# Nanobody mutations at a strand and helix surface of glutaredoxin

This site on a bacterial glutaredoxin posed a mixed chemical problem. A strand rich in glutamates ran beside a patch of aliphatic and aromatic side chains, bordered by a helix carrying both charges. A binder had to cover the nonpolar surface while leaving the polar groups either paired or in water.

Target sequence: MTWQLTLYSRKDCCLCEEMKGVVRQVAGRLPLEMEEIDVDSAPDLQEKYGNEVPVLFINGRKAFKYRVTEGELKKRLRRKRL

Starting nanobody (VHH): EVQLLESGGGEVQPGGSLRLSCAASGFTLSIYNMHWYRQAPGKQREWVSTIFIGFSPSYAESVKGRFTISRDNAKNTLYLQMSSLRAEDTAVYYCARRNRLKPSGDVWGQGTLVTVKP

A model of the two together, with the target as the first chain:
Amino acid sequence: MTWQLTLYSRKDCCLCEEMKGVVRQVAGRLPLEMEEIDVDSAPDLQEKYGNEVPVLFINGRKAFKYRVTEGELKKRLRRKRL
Amino acid sequence: EVQLLESGGGEVQPGGSLRLSCAASGFTLSIYNMHWYRQAPGKQREWVSTIFIGFSPSYAESVKGRFTISRDNAKNTLYLQMSSLRAEDTAVYYCARRNRLKPSGDVWGQGTLVTVKP
């Protein structure tokens, strides 16, 4: 089964680039899809959630905010969904 | 097989309303951000609205206050309620699921035509 990840991010954001890098590394080893949403491309999203970036959702649940390591992400994606 | 099927398009007068539907099959809609786009004749496809997981929906400036995106997870269906329609809203409307890691993973419907008569 393929994991669905959503990364909420911002341009010129070092933490965002770091988190994307971690996801890309894990995507080489585990079946996942990711959508990246730039919070500044949507004014409502910027106003309400701009201080939470980067934040990573996994299958519709908030999972990590600001940082994640490759090990942490792989461990989370190996966990059963029950 | 993953599919999206739009419906609900048609002709309306300026100021009228329509509700578009996007039936999803082959995946669980509730765990994806879902989008509406539109393409007017001779123009590039443009973003209209997104319903997010965990955040309020967002809208293009040109449709704010007139369009409402929603979803019914039990029916696995995305909606776009359109009101106060204008001639400029005439377009083929598409629903989409996007994949940033590989563009070939994007899923688009075939589209539904909305025509607002002048």

All structures and binding changes came from computational modelling of the interfaces, and none was measured. Residues are numbered sequentially along each chain, with no antibody scheme. Each step mutated the parent, meaning the best binder up to that point, and was judged against it.

## Step 1: Y32->R

The Y32->R variant was predicted to bind the target about as well as the parent. In CDR1, Y32 had rested against target Q4. Arginine kept that contact, hydrogen-bonded to the same glutamine and formed a salt bridge with target E33, while binder I53 lost contact with target G60. The new polar bonds may only have repaid the cost of shedding water, and tyrosine was retained.

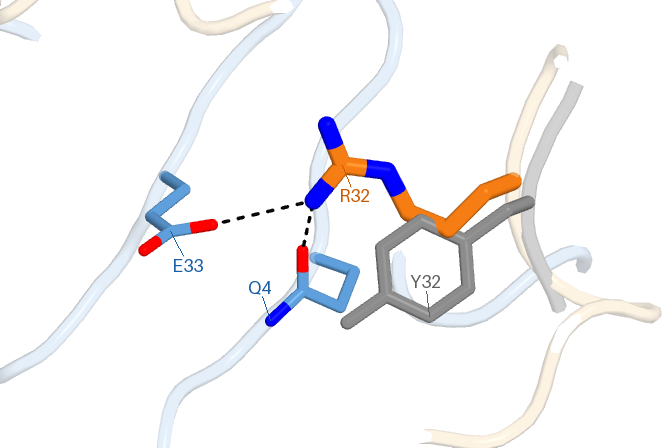
Y32->R beside target Q4 and E33, with the old side chain gray, the new one orange and target residues blue. Each close-up shows one of several predicted models, with close polar atoms joined by dashes; only those that persist from model to model count as bonds in the text.

## Step 2: R97->L

R97->L was expected to leave the binder about as able to bind as before. Leucine gave up the salt bridge from CDR3 to target E33 and found no lasting partner, although binder N99 gained a hydrogen bond to the backbone of target M34. Either the bridge was worth little or the new bond offset its loss. The parent kept R97.

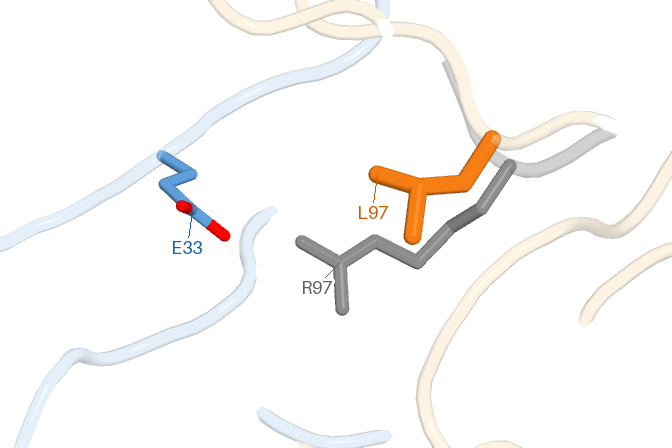
R97->L beside target E33.

## Step 3: R100->Y/L101->Y

With R100->Y/L101->Y, the modelled complex seemed more loosely bound. In the parent's CDR3, R100 had paired backbone to backbone with target M34 and formed a salt bridge with target E36, while L101 lay against target R24 and M34. The tyrosines could not be placed reliably, so contacts offered no explanation. Both were dropped.

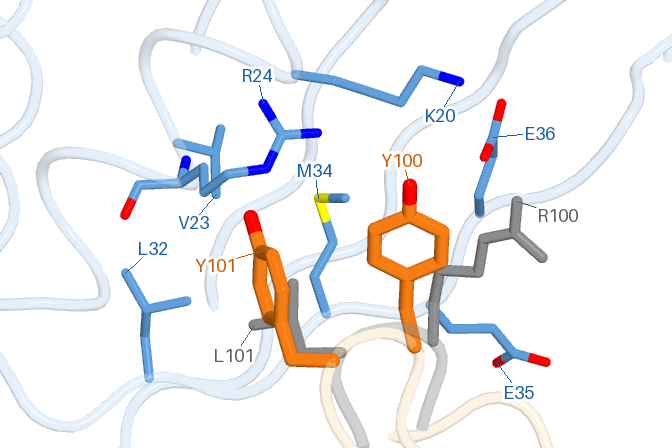
R100->Y/L101->Y near target R24, M34, E35 and E36.

## Step 4: N33->K

Set against the parent, N33->K was a weaker predicted binder and was not kept. In CDR1, N33 had only grazed target T6, Y8, E35 and I37. Lysine might have seemed a partner for the glutamate, but its position was uncertain. A long, charged chain perhaps suited this partly nonpolar spot poorly.

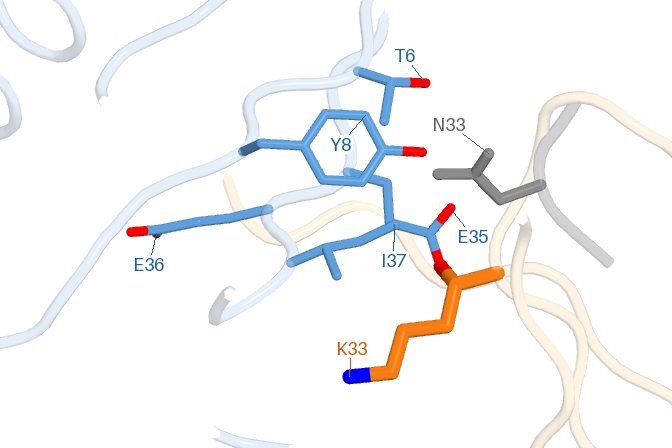
N33->K near target T6, Y8, E35 and I37.

## Step 5: I53->Y

For I53->Y, computed binding at the interface was worse. In CDR2, I53 had sat against target G60, in a loop. The model gave no dependable placement for tyrosine, so crowding of that loop by the larger ring remained a guess. Isoleucine stayed.

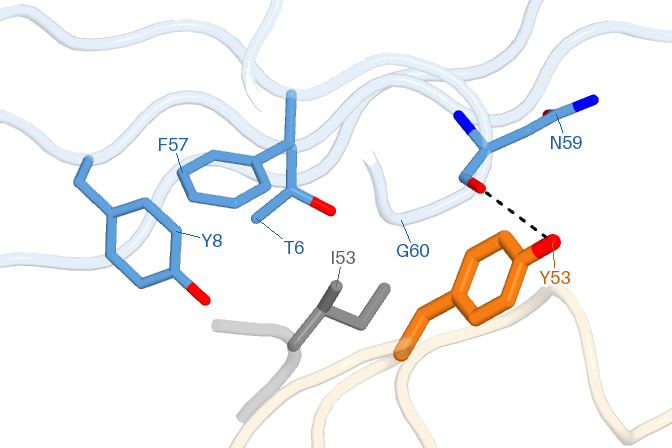
I53->Y near target Y8, F57, N59 and G60.

## Step 6: N33->Y

N33->Y was predicted to leave the nanobody less able to bind. Asparagine's light contact with the target strands gave way to a ring with no settled position. Together with the lysine result, this suggested limited room at binder position 33, and the parent was unchanged.

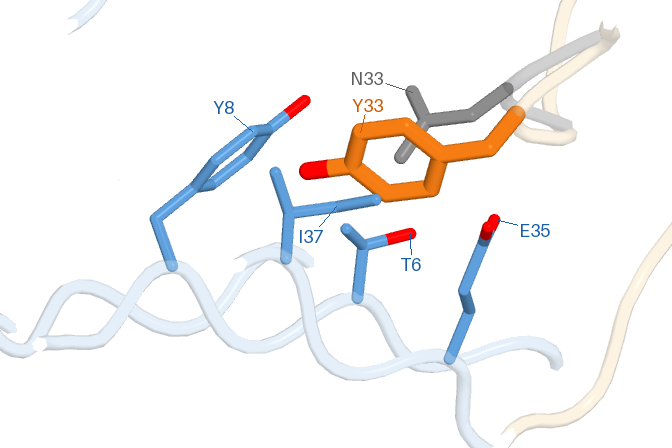
N33->Y, laid onto the earlier design's pose, near target T6, Y8, E35 and I37.

## Step 7: F52->Y/F55->V

With F52->Y/F55->V, the complex was modelled as more tightly bound. In CDR2, Y52 touched target I37 and L45 as phenylalanine had. Binder V55 kept target L45 and Y49, gave up target Y8 and F57, and reached target K48, which also gained a hydrogen bond to the backbone of binder G54. A smaller residue may have let the loop settle against the helix, but neither mutation was tested alone. The pair became the parent.

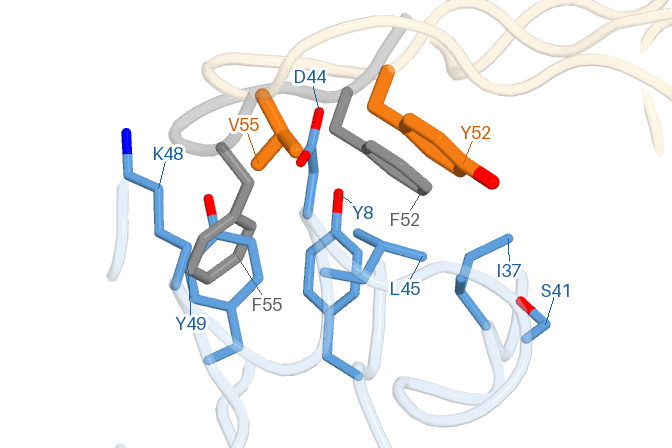
F52->Y/F55->V among target Y8, I37, L45, K48 and Y49.

## Step 8: R100->T

Compared with the parent, R100->T was a far stronger predicted binder and was carried forward. Threonine preserved the backbone pairing with target M34 and lay against target E35 and E36. It replaced arginine's salt bridge to target E36 with a hydrogen bond to that residue's backbone. A short polar side chain probably fitted the strand edge better than a long, flexible one, despite the nearby negative charge.

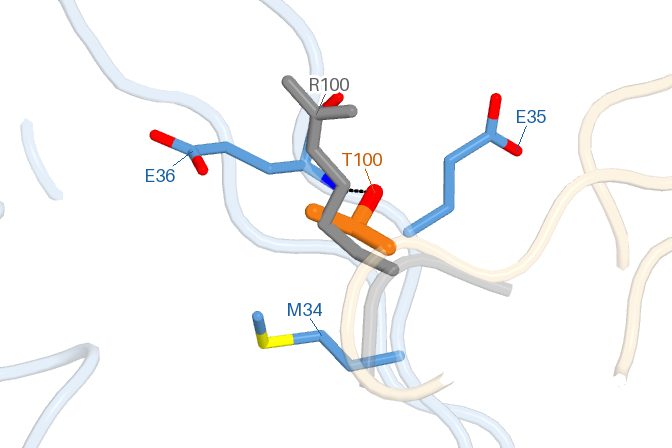
R100->T along target M34, E35 and E36.

## Step 9: L101->P

For L101->P, the interface was predicted to bind far worse, and leucine stayed. Both residues touched target M34, so the contacts did not explain the loss. Proline lacks an amide hydrogen and restricts the backbone, which could have mattered directly beside the strand pairing made by binder T100.

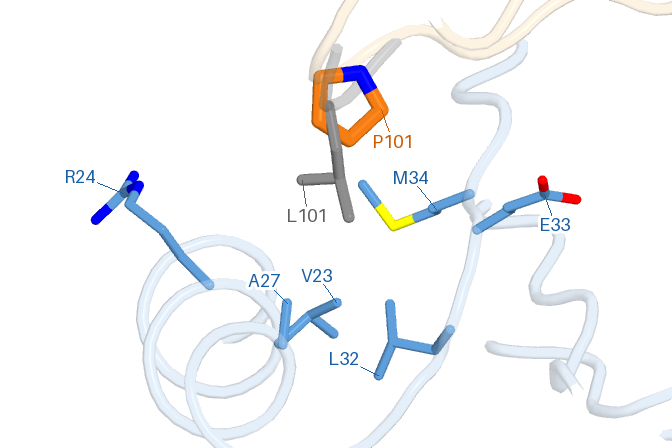
L101->P near target V23, R24, E33 and M34.

## Step 10: I31->Q/T100->R

I31->Q/T100->R was expected to leave the binder far less able to bind. Binder I31 had leaned on target N59, whereas glutamine only brushed target Q4. Arginine kept the pairing with target M34 but lost the hydrogen bond to the target E36 backbone, and CDR2 lost contacts with target D44 and L45. The result agreed with step 8, though glutamine's share could not be separated. Neither mutation was kept.

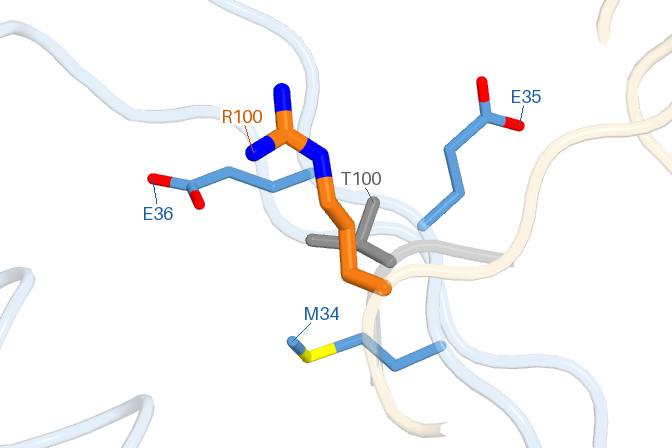
T100->R along target M34, E35 and E36.

## Step 11: N33->I/S56->A

With N33->I/S56->A, the predicted complex seemed more tightly bound. Binder N33, by then hydrogen-bonded to target E35, gave way to an isoleucine nestled against target E35 and I37. In CDR2, alanine lost serine's hydrogen bond to target D44 but stayed in contact with it. Elsewhere, binder R98 reached target E35 and binder Y52 left target I37. Added nonpolar burial may have outweighed the lost bonds, but credit belonged to the pair, which became the parent.

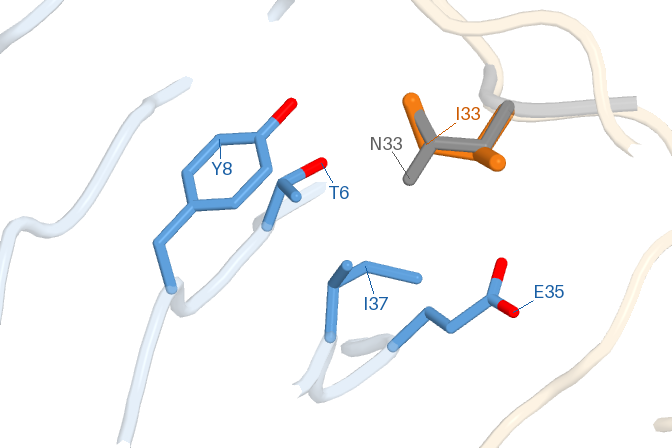
N33->I near target T6, Y8, E35 and I37.

## Step 12: V55->A

Against the parent, V55->A was computed to be a stronger binder and was adopted. Valine had touched target D44, L45, K48 and Y49, of which alanine kept only L45, and binder G54 lost its bond to target K48. In exchange, binder I33 reached target Y8, binder Y52 met target A42, and the backbone of binder I53 hydrogen-bonded to target Y8. Trimming the side chain apparently let its neighbours seat better.

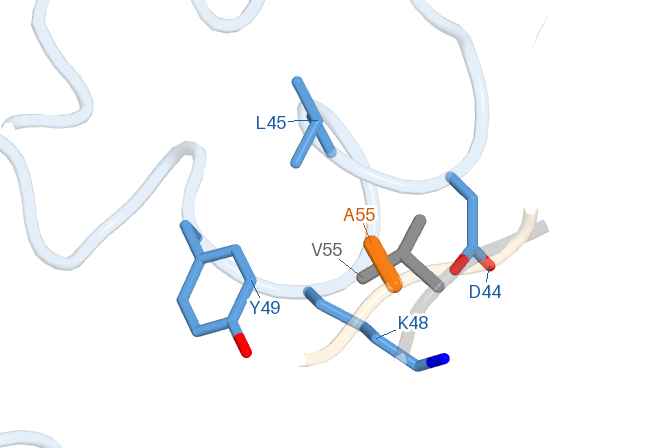
V55->A facing target D44, L45, K48 and Y49.

## Step 13: Y32->L/G54->D

For Y32->L/G54->D, modelled binding was far worse, and both mutations were discarded. Leucine still touched target Q4 but lacked tyrosine's hydrogen bond to target E33. Binder G54 had bonded through its backbone to target Y49, whereas aspartate bonded to target K48 and Y49. However, the contacts from binder Y52 to target A42 and binder I53 to target Y8 disappeared. CDR2 may have been displaced, although either mutation could have caused the loss.

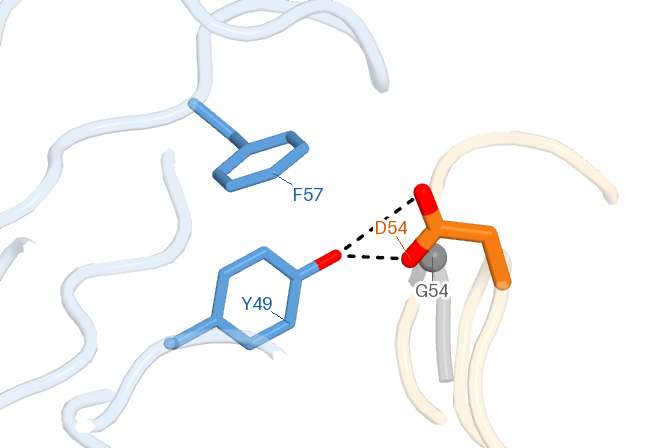
G54->D beside target Y49 and F57.

## Step 14: A55->K

A55->K was predicted to leave the nanobody much less able to bind. Lysine lay against target K48 and Y49 instead of L45. Binder Y52 lost target A42, and binder I53 lost target Y8 and F57. Bulk probably lifted the loop, perhaps aided by repulsion from target K48. Alanine was retained.

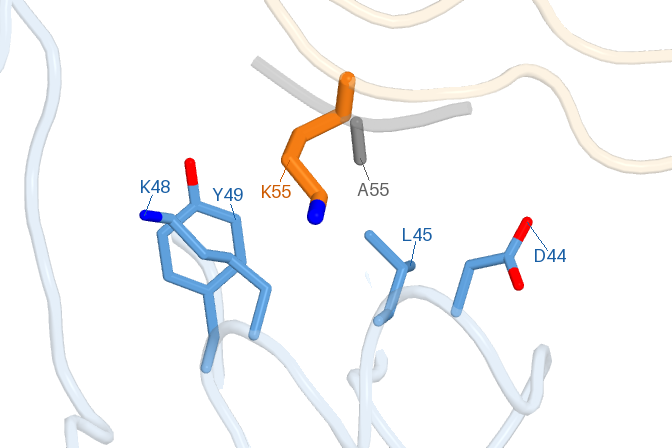
A55->K facing target D44, L45, K48 and Y49.

## Step 15: R98->A

With R98->A, the computed complex seemed more loosely bound. Either residue at this CDR3 position touched target E35, leaving the difference unexplained by contacts. Arginine may have supplied longer-range attraction to the acidic strand or supported the loop's shape, and it stayed.

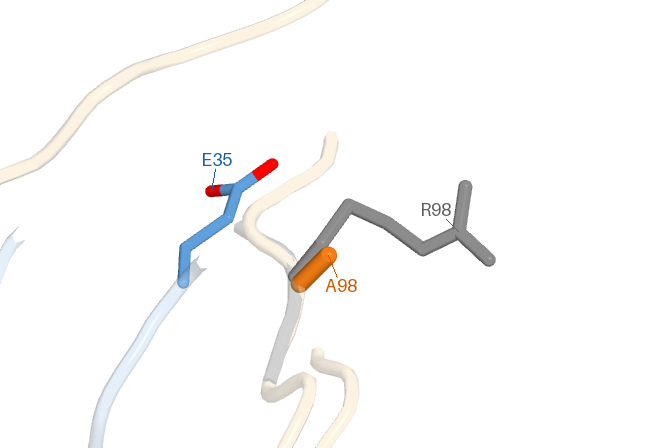
R98->A beside target E35.

## Step 16: R97->S/T100->G

Relative to the parent, R97->S/T100->G was a far weaker predicted binder and was dropped. Serine lost the salt bridge to target E33. Glycine still paired with target M34, as binder L101 now did too, but lost threonine's contacts with target E35 and E36, including the hydrogen bond. The neutral result in step 2 pointed toward glycine as the larger cost, though that test used a different parent and substitution.

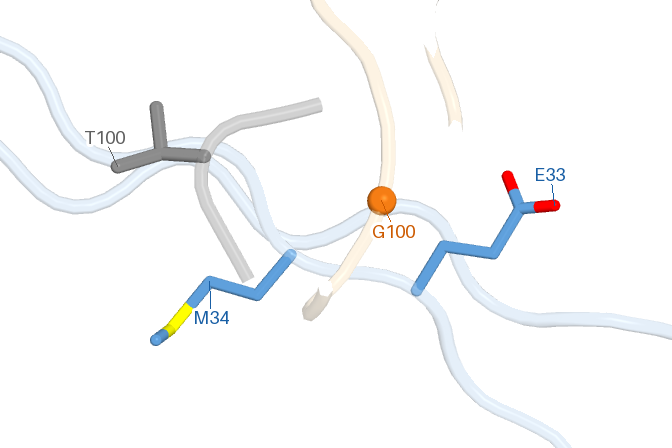
T100->G near target E33 and M34, with the old binder laid onto the new pose.

## Step 17: I33->V

For I33->V, predicted binding was essentially unchanged. Isoleucine had spanned target T6, Y8, E35 and I37. Valine reached only the latter pair, while binder Y52 regained target I37. Isoleucine's full reach therefore seemed dispensable, but it remained in the parent.

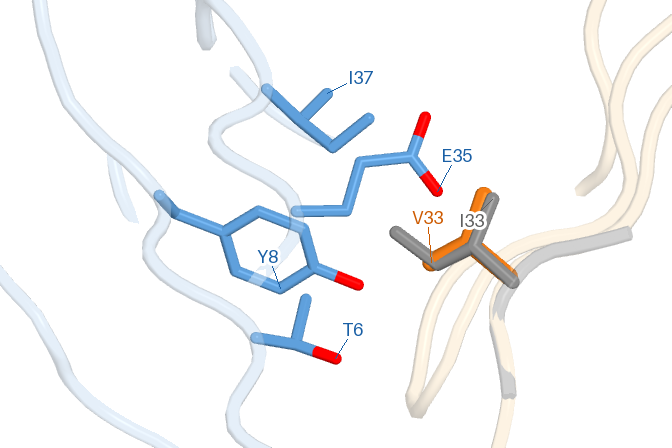
I33->V near target T6, Y8, E35 and I37.

## Step 18: I33->P

I33->P was expected to leave the binder about equally able to bind. Proline covered target T6, E35 and I37 but missed target Y8. Binder Y52 again met target I37, and binder T100 added a hydrogen bond to the target M34 backbone. A compact nonpolar residue appeared sufficient here, and the parent was unchanged.

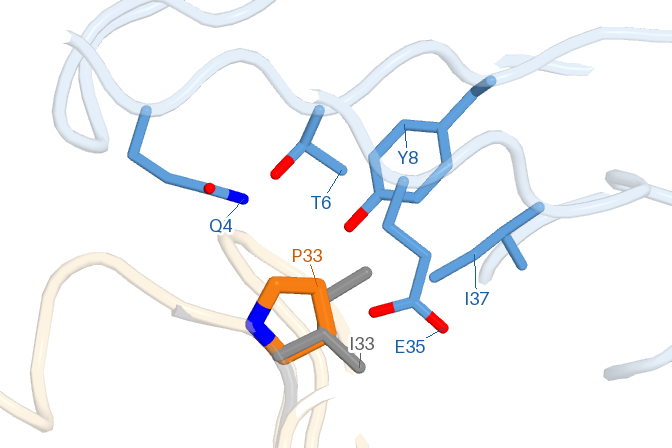
I33->P near target Q4, T6, Y8, E35 and I37.

## Step 19: T100->V

With T100->V, the complex was modelled as more loosely bound. Valine kept the backbone pairing with target M34 and leaned on that residue, but lost target E35 and E36. New contacts from binder N99 to target E33 and M34 did not make up the difference. Since valine resembles threonine with a methyl in place of the hydroxyl, the result suggested that the hydrogen bond to the target E36 backbone mattered. Threonine stayed.

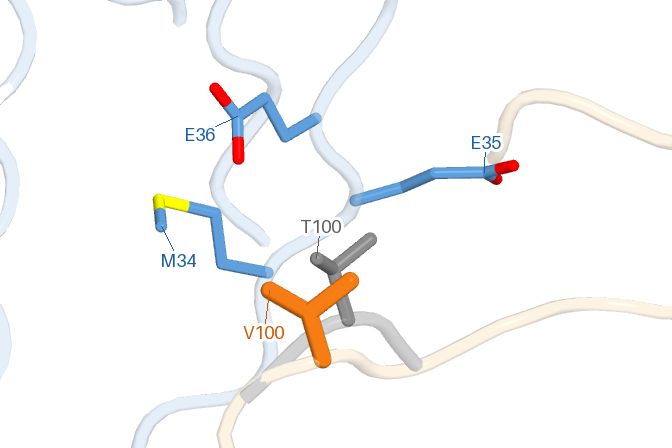
T100->V along target M34, E35 and E36.

## Final design: N33->I/F52->Y/F55->A/S56->A/R100->T

The best design was the variant from step 12, which carried forward the work of steps 7, 8 and 11. It was predicted to bind far better than the start, with a confidently modelled interface.

Final sequence: EVQLLESGGGEVQPGGSLRLSCAASGFTLSIYIMHWYRQAPGKQREWVSTIYIGAAPSYAESVKGRFTISRDNAKNTLYLQMSSLRAEDTAVYYCARRNTLKPSGDVWGQGTLVTVKP

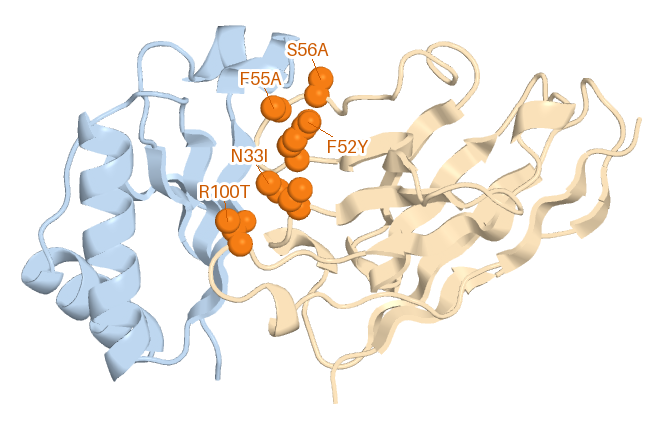
The whole final complex, with the target pale blue, the binder pale orange and side chains that differ from the start as orange spheres.

## What this target wants from a binder

Along the acidic strand, the predictions favored backbone pairing with target M34 and threonine at binder position 100, where a short hydroxyl side chain could reach the target E36 backbone. They also favored keeping binder R98 and L101. Salt bridges were a poor guide, since adding or removing one at target E33 alone changed little.

Over the target's strands, binder position 33 suited a compact nonpolar residue, with isoleucine, valine and proline about equal. Against the helix, the predictions favored alanine at binder position 55, apparently so that binder Y52 and I53 could reach target A42 and Y8. Binder Y52 and A56 were supported only as members of pairs, and binder H35, hydrogen-bonded to target E35, was never varied.

The predictions argued against lysine or tyrosine at binder position 33, tyrosine at 53, lysine at 55, arginine or valine at 100, and proline at 101. Aspartate at 54 and glycine or tyrosine at 100 were also suspect, though each was tested only alongside another mutation.